Binder mutations against an NfeD-like protein

The target was an NfeD-like partner-binding family protein from Enterobacteriaceae.

Target sequence: MNTGHSRFKGKEFTLSDDIVNGKGQLLIGDTFWPVETLHNENYPAGTRVIVTDMQGITLKVMTIEDKSENKE

Starting binder sequence: SRREEAQRELRDLFGDFVDYFRDLVRNGRLRDAMEMFRALAGQAVKAKSPETKRSYARALREMIGALRGDPEHEREAERVLEAAEAA

Here is the predicted structure of the unmutated complex.
């Protein structure tokens, strides 16, 4: 994993659009930026996410919530 | 202001991208570097604000500077930037 010093990893954002088929976008500084989830997860707009990595210019994101999904 | 915060976030992101690009070039990964350059230029075409377009152009020019000593790739990057600015 090639990680240099990063000012951007760990920043939190709120999704302005749904992530569908593991792909979406973030509004960063008034610019829509391509994002992908780690395992093709889908999340609705309004979900809070953290940038965890960069691949080219695509930002990898995950939710800040625990990922324990227990159906009751 | 929120505009100033947004421009700082964009500058932080571009700083990280320029550093990553330089590392790719330093390590001889020119295909990956040029793919990244083209992808960023594509994002610049989508930007609507002149201020944001200028920020993209500044970052792309810094990347072109990292290609000095490689005139073939430097010339190709300049053509990509010119096309993006014309769009």
């Amino acid at each position: 994993m090639n990680t240099g010093h990063s000012r951007f990893k760990g920043k939190e954002f709120t999704l302005s659009d749904d992530i569908v088929n593991g792909k979406g976008q973030l509004l960063i500084g008034d610019t829509f930026w391509p994002v992908e989830t780690l395992h093709n997860e889908n999340y609705p707009a309004g979900t809070r996410v953290i940038v965890t990595d960069m691949q080219g210019i695509t930002l990898k994101v995950m939710t800040i919530e625990d990922k324990s999904e227990n159906k009751e | 202001s929120r505009r100033e915060e947004a421009q700082r976030e964009l500058r932080d992101l571009f700083g990280d991208f320029v550093d990553y690009f330089r590392d790719l070039v330093r390590n001889g990964r020119l295909r990956d570097a040029m793919e990244m350059f083209r992808a960023l230029a594509g994002q610049a075409v989508k930007a609507k604000s002149p201020e944001t377009k200028r920020s993209y152009a500044r970052a792309l020019r810094e990347m072109i500077g990292a290609l000095r000593g490689d005139p073939e790739h430097e010339r190709e990057a300049e053509r990509v930037l010119e096309a993006a600015e014309a769009a």

None of these binders was made or tested; all structures and binding effects were predictions.

The first variant had glutamate in place of Ala39, a helix 2 residue resting against target Ile57. It was predicted to do essentially nothing to binding and was not kept. Glutamate also met Ile57, suggesting room for a longer, charged side chain but no reward for one.

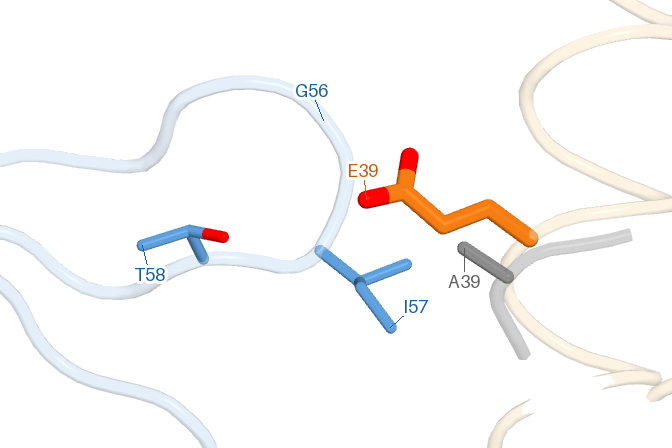
Glutamate (orange) in place of Ala39 (gray), with target Gly56, Ile57 and Thr58 (blue). Dashes in these pictures mark polar contacts in a single prediction; the description keeps to bonds found in a majority of the models.

Histidine was tried in place of Phe17, which lay in helix 1 against target Trp33, Met54 and Ile57. Predicted binding was comparable, so phenylalanine stayed. Histidine kept those partners and hydrogen-bonded to the target's Gly56 backbone, perhaps just repaying the cost of burying a polar ring.

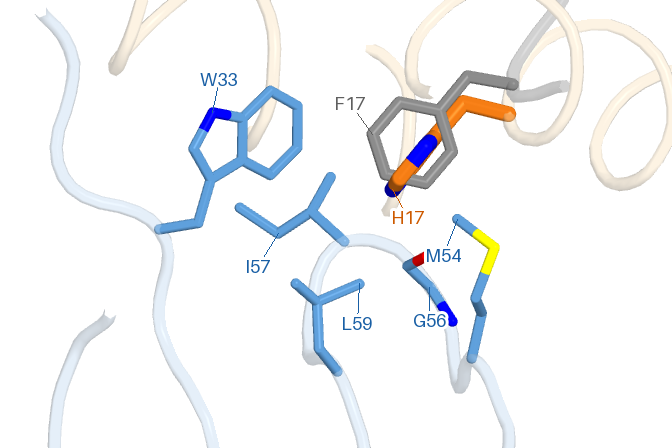
Histidine in place of Phe17, with target Trp33, Met54, Gly56 and Ile57.

Glutamine in place of Glu9 removed a helix 1 charge that grazed target Phe8, Phe13, Ile28 and Gly29. The variant kept its predicted affinity and was set aside. Glutamine still brushed the first three, so the charge probably mattered little.

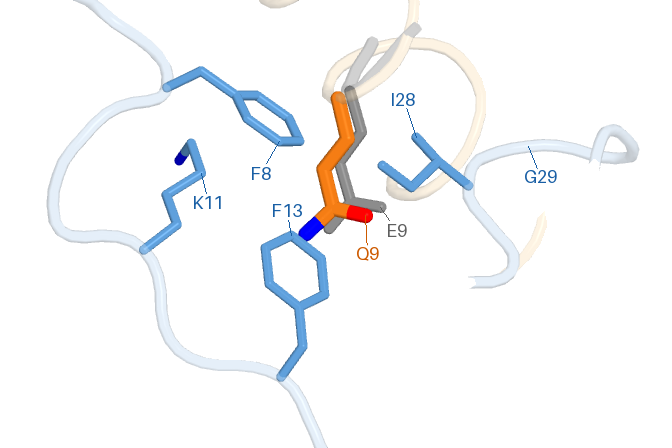
Glutamine in place of Glu9, with target Phe8, Phe13, Ile28 and Gly29.

Next came leucine in place of Phe14 in helix 1 and methionine in place of Leu40 in helix 2. Both old residues touched target Trp33, and Leu40 also met target Ile57. The pair was predicted to enhance binding greatly and became the best design so far. Both positions kept their partners, while binder Leu10 gained target Ile28 and Gly29 and other helix 1 contacts shifted. The helices may have settled better around the tryptophan, though neither mutation was tried alone.

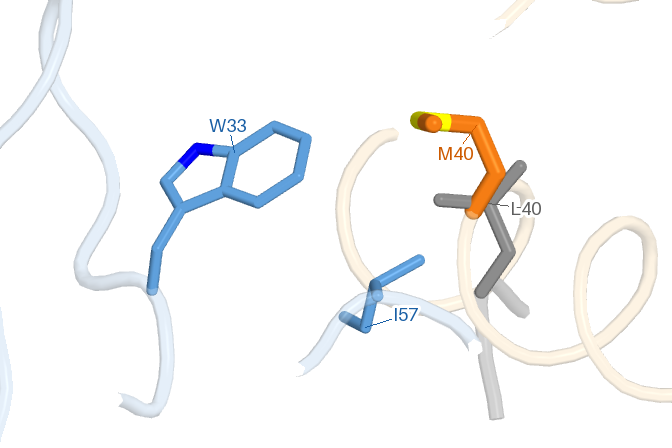
Methionine in place of Leu40, with target Trp33 and Ile57.

Histidine was put in place of Leu10, which reached from helix 1 to target Ile28 and Gly29. Binding was expected to be poorer, and leucine stayed. Histidine held only Gly29, probably because a polar ring was a poor match for the hydrocarbon side chain of Ile28.

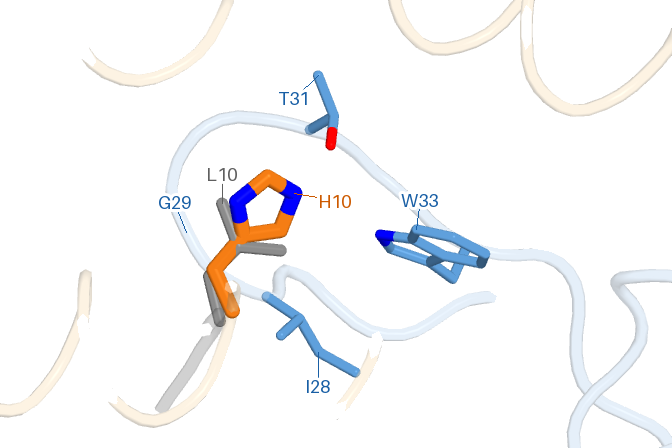
Histidine in place of Leu10, with target Ile28 and Gly29.

One variant combined arginine in place of Glu5, asparagine in place of Tyr20 and leucine in place of Ser49. In helix 1, Glu5 had no lasting partner and Tyr20 touched target Met54; Ser49, in a loop, hydrogen-bonded to target Asp30. Computed affinity held level, and none was kept. Arginine found no partner, asparagine only skimmed Met54, and leucine leaned on Asp30 while keeping the backbone bond. Contacts gained by binder Leu13 and Asp16 may have offset the losses.

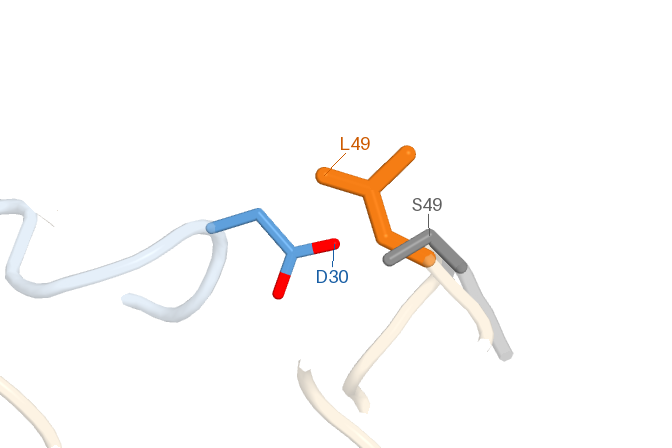
Leucine in place of Ser49, with target Asp30.

Serine in place of Thr52 trimmed a helix 3 residue that pressed against target Asp30 and hydrogen-bonded to it. This was predicted to enhance binding and was carried forward. Serine kept just the hydrogen bond, while binder Asp16, Gln43 and Lys46 gained target Met54, Trp33 and Thr31, respectively. Losing threonine's branch next to the backbone may have eased the fit.

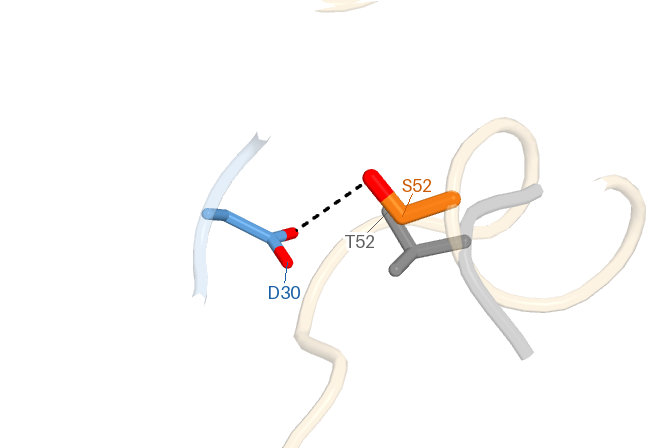
Serine in place of Thr52, with target Asp30.

Leucine was then tried in place of Phe17, which by now touched target Trp33, Met54, Ile57 and Leu59. Modelled binding was better, making this the best design so far. Leucine touched only Trp33 and Met54, so added contact did not explain the gain. An aliphatic side chain may have fitted there more comfortably than either ring.

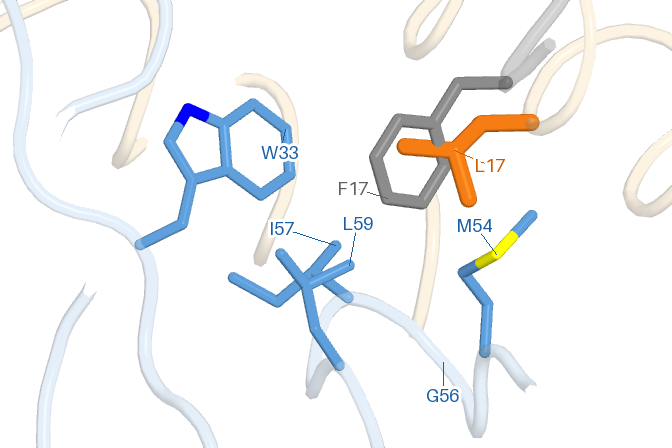
Leucine in place of Phe17, with target Trp33, Met54, Ile57 and Leu59.

Another variant carried asparagine in place of Asp19, lysine in place of Ser49 and tyrosine in place of Ser52. Asp19, in helix 1, had no regular partner, while both serines hydrogen-bonded to target Asp30. The variant retained its predicted affinity and was not adopted. Asparagine stayed free, lysine kept only the backbone bond, and tyrosine lay against target Gly29 and Asp30, perhaps trading hydrogen bonding for surface contact.

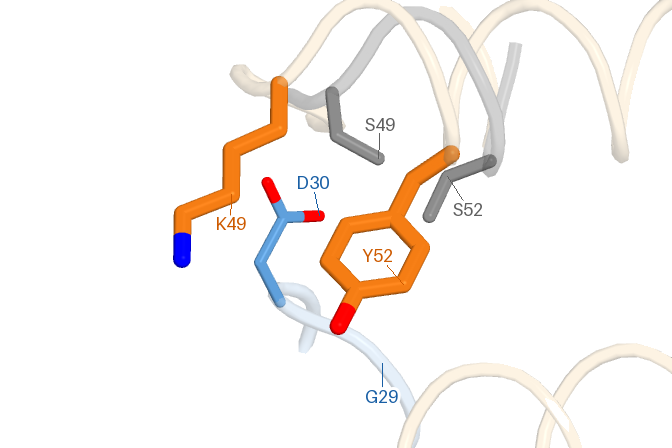
Tyrosine in place of Ser52 and lysine in place of Ser49, with target Gly29 and Asp30.

Leucine in place of Ser49 was also tried alone, where serine held target Asp30 through both backbone and side chain. It had no appreciable predicted effect on binding, so serine stayed. Leucine rested on Asp30 and preserved the backbone bond, suggesting that the hydroxyl was dispensable.

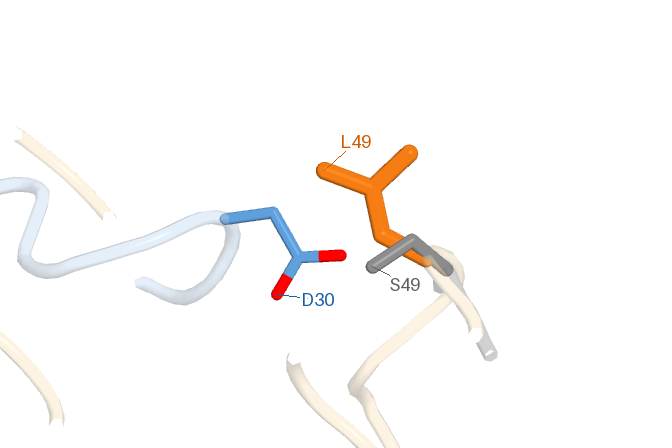
Leucine in place of Ser49, with target Asp30.

Valine in place of Leu13 was paired with tyrosine in place of Met40. Leu13, in helix 1, touched target Phe8, Ile28 and Trp33, and Met40 shared that tryptophan. Binding was expected to be far poorer, and both were dropped. Valine lost Phe8, although tyrosine added target Met54, Ile57 and a hydrogen bond to the Gly56 backbone. Valine may have left a gap, or tyrosine may have crowded the interface.

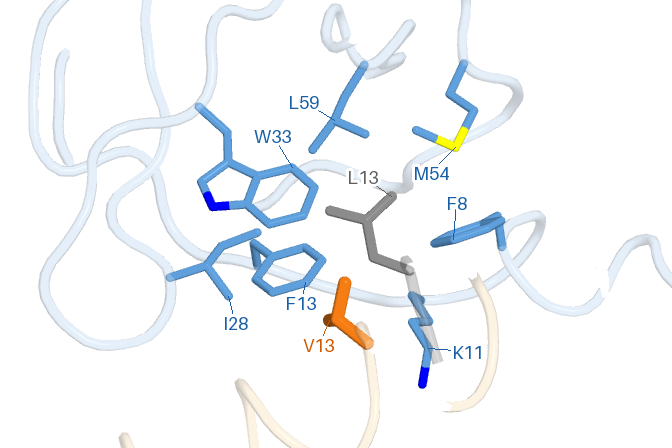
Valine in place of Leu13, with target Phe8, Ile28 and Trp33.

Helix 1 next received isoleucine in place of Ala6 and glutamate in place of Asp16. The alanine sat against target Gly29; the aspartate touched target Met54 and hydrogen-bonded to the backbone of target Phe8 and Lys9. The variant lost predicted affinity and was discarded. Isoleucine still met Gly29, but glutamate kept only Met54. Its extra methylene probably carried the carboxylate out of register with the backbone, though isoleucine could have contributed to the loss.

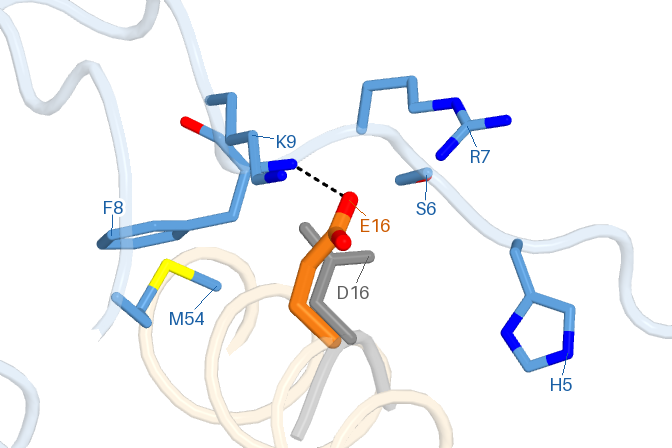
Glutamate in place of Asp16, with target Phe8, Lys9 and Met54.

Asparagine in place of Tyr20, leucine in place of Met40 and aspartate in place of Ser52 came together. Tyr20 had skirted target Met54, Gln55 and Gly56, Met40 had touched target Trp33, and Ser52 had hydrogen-bonded to target Asp30. The set was predicted to enhance binding and became the best design so far. Asparagine grazed Met54, leucine kept Trp33, and aspartate bonded to the Asp30 backbone despite the neighboring like charge. Binder Leu13 also gained target Met54 and Leu59. The new bond and wider packing may have outweighed the repulsion, but no single mutation could be credited.

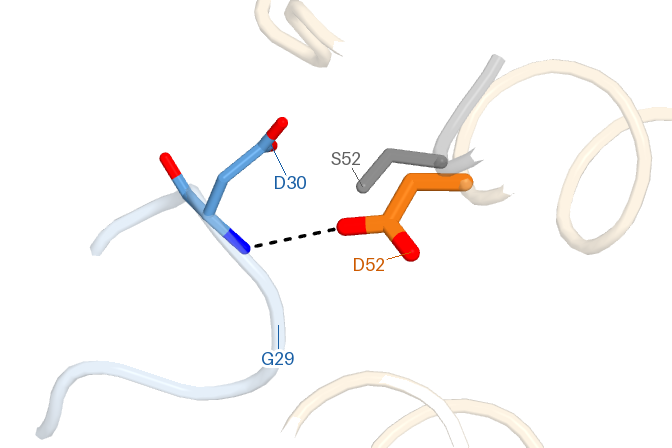
Aspartate in place of Ser52, with target Gly29 and Asp30.

Aspartate was put in place of Ala39, still beside target Ile57. Modelled binding was comparable, and alanine remained. Like glutamate earlier, aspartate kept the contact, probably leaving its charge exposed to water.

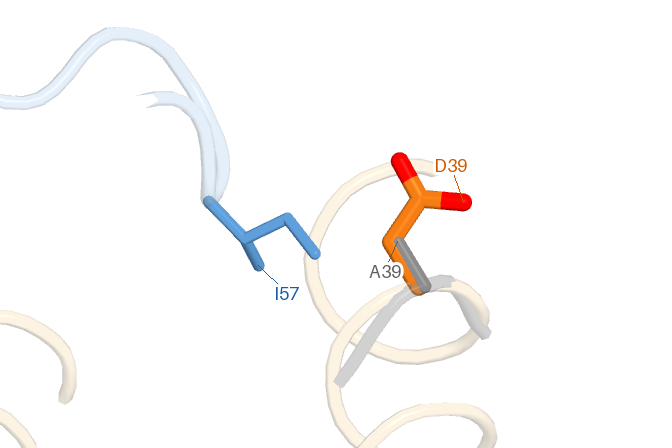
Aspartate in place of Ala39, with target Ile57.

A further variant had proline in place of Leu13, asparagine in place of Asp16 and glutamate in place of Tyr56. Leu13 had lain among target Phe8, Ile28, Trp33, Met54 and Leu59. Asp16 had hydrogen-bonded to target Ser6 and the backbone from Arg7 to Lys9, and binder Tyr56, in helix 3, to target Thr31 and Trp33. Predicted affinity fell sharply, and the variant was rejected. It could not be placed reliably on the target, leaving its contacts unknown. Proline may have distorted helix 1, but any of the three could have done harm.

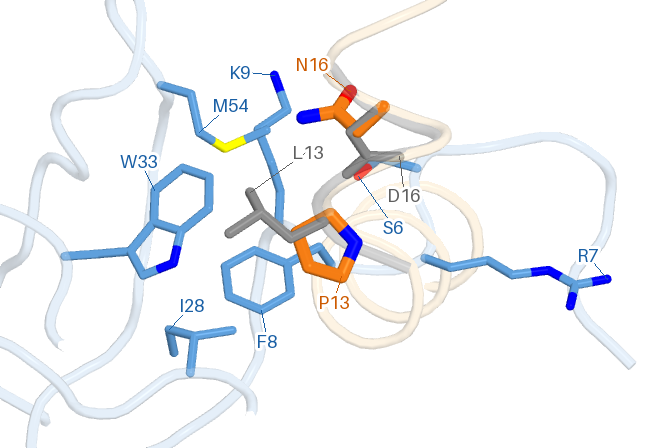
Asparagine in place of Asp16 and proline in place of Leu13, overlaid on the earlier design's pose, with target Ser6, Phe8 and Trp33.

Isoleucine in place of Asp12 accompanied leucine in place of Ala47. Asp12, in helix 1, touched target Arg7 and Phe8 and formed a salt bridge with target Lys11; the loop residue Ala47 brushed target Asp30 and Thr31. The pair was predicted to reduce binding greatly and was not kept. Isoleucine retained the neighbors without the salt bridge, and the new leucine only grazed Thr31. Binder Leu13 and Leu17 both lost target Met54. Removing an acid from beside two basic residues was a plausible cause, though not an isolated one.

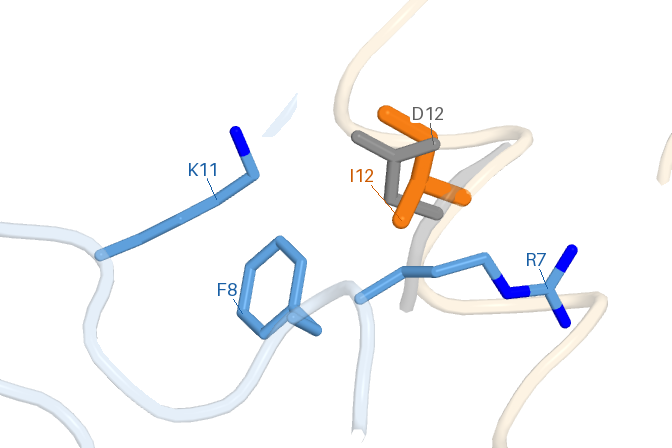
Isoleucine in place of Asp12, with target Arg7, Phe8 and Lys11.

Glutamate was tried in place of Ala6, which rested on target Gly29. Binding was expected to be comparable, so alanine stayed. Glutamate made only glancing contact with Gly29, implying that this contact contributed little.

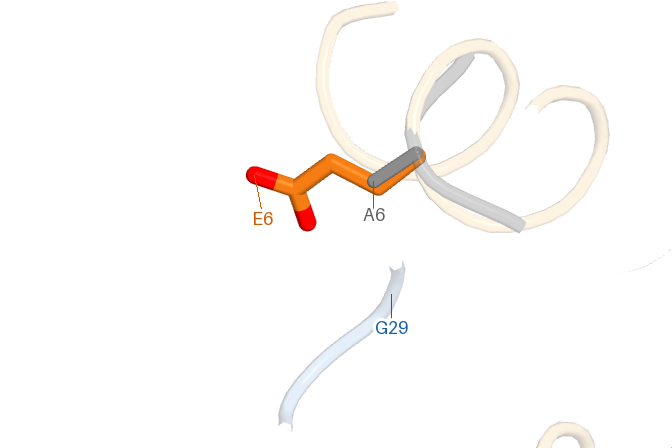
Glutamate in place of Ala6, with target Gly29.

Asparagine in place of Ala6 brought a neutral amide to the same contact with target Gly29. The variant kept its computed affinity and was set aside. Asparagine also scarcely met the glycine, again suggesting a tolerant edge position.

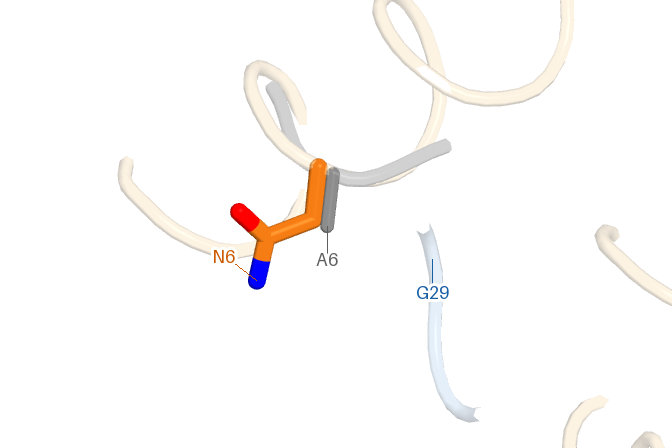
Asparagine in place of Ala6, with target Gly29.

Lysine in place of Glu9, proline in place of Asp12 and lysine in place of Leu14 were combined in helix 1. The old residues had, respectively, touched target Phe13, paired with target Lys11 and leaned on target Trp33. The set was predicted to reduce binding severely and was dropped. No dependable bound arrangement emerged. A disrupted helix, a lost salt bridge and a charge forced against tryptophan were all possible reasons.

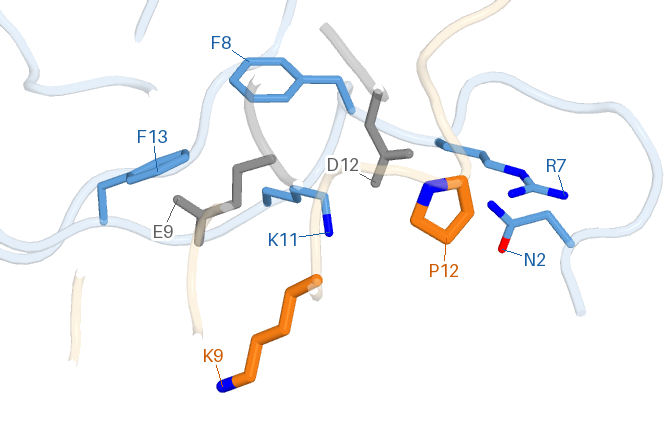
Proline in place of Asp12 and lysine in place of Glu9, overlaid on the earlier design's pose, with target Arg7, Phe8, Lys11 and Phe13.

The best design overall had leucine in place of both Phe14 and Phe17, asparagine in place of Tyr20 and aspartate in place of Thr52, with position 40 back at leucine. It was predicted to bind far better than the start, through a confidently modelled interface.

Final binder sequence: SRREEAQRELRDLLGDLVDNFRDLVRNGRLRDAMEMFRALAGQAVKAKSPEDKRSYARALREMIGALRGDPEHEREAERVLEAAEAA

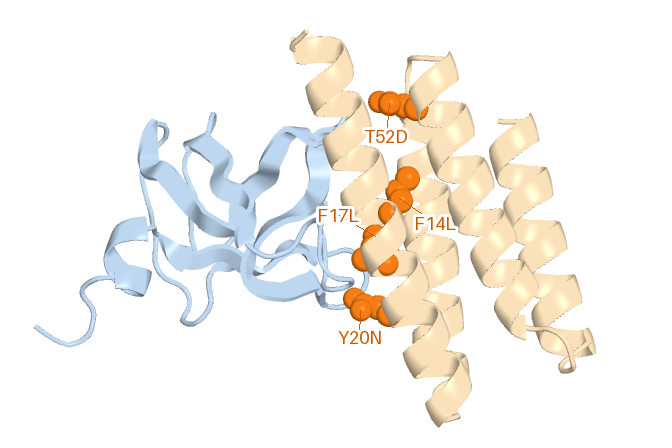
The final complex, with the target pale blue, the binder pale orange and side chains that differ from the start as orange spheres.

The predictions favored aliphatic side chains on the target's hydrophobic surface around Trp33, Ile28 and Met54, supplied by binder leucines 10, 13, 14, 17 and 40. Around them, they favored short acids, with binder Asp12 pairing with target Lys11 and binder Asp16 holding the target backbone from Arg7 to Lys9. Binder Gln43 and Tyr56 added hydrogen bonds along target Thr31 to Trp33, and serine or aspartate at binder position 52 suited target Asp30. Binder positions 6, 39 and 49 were tolerant. The predictions disfavored histidine at binder position 10 and, on the evidence of combined mutations only, proline in helix 1, loss of either short acid, lysine at 14, and valine at 13 together with tyrosine at 40.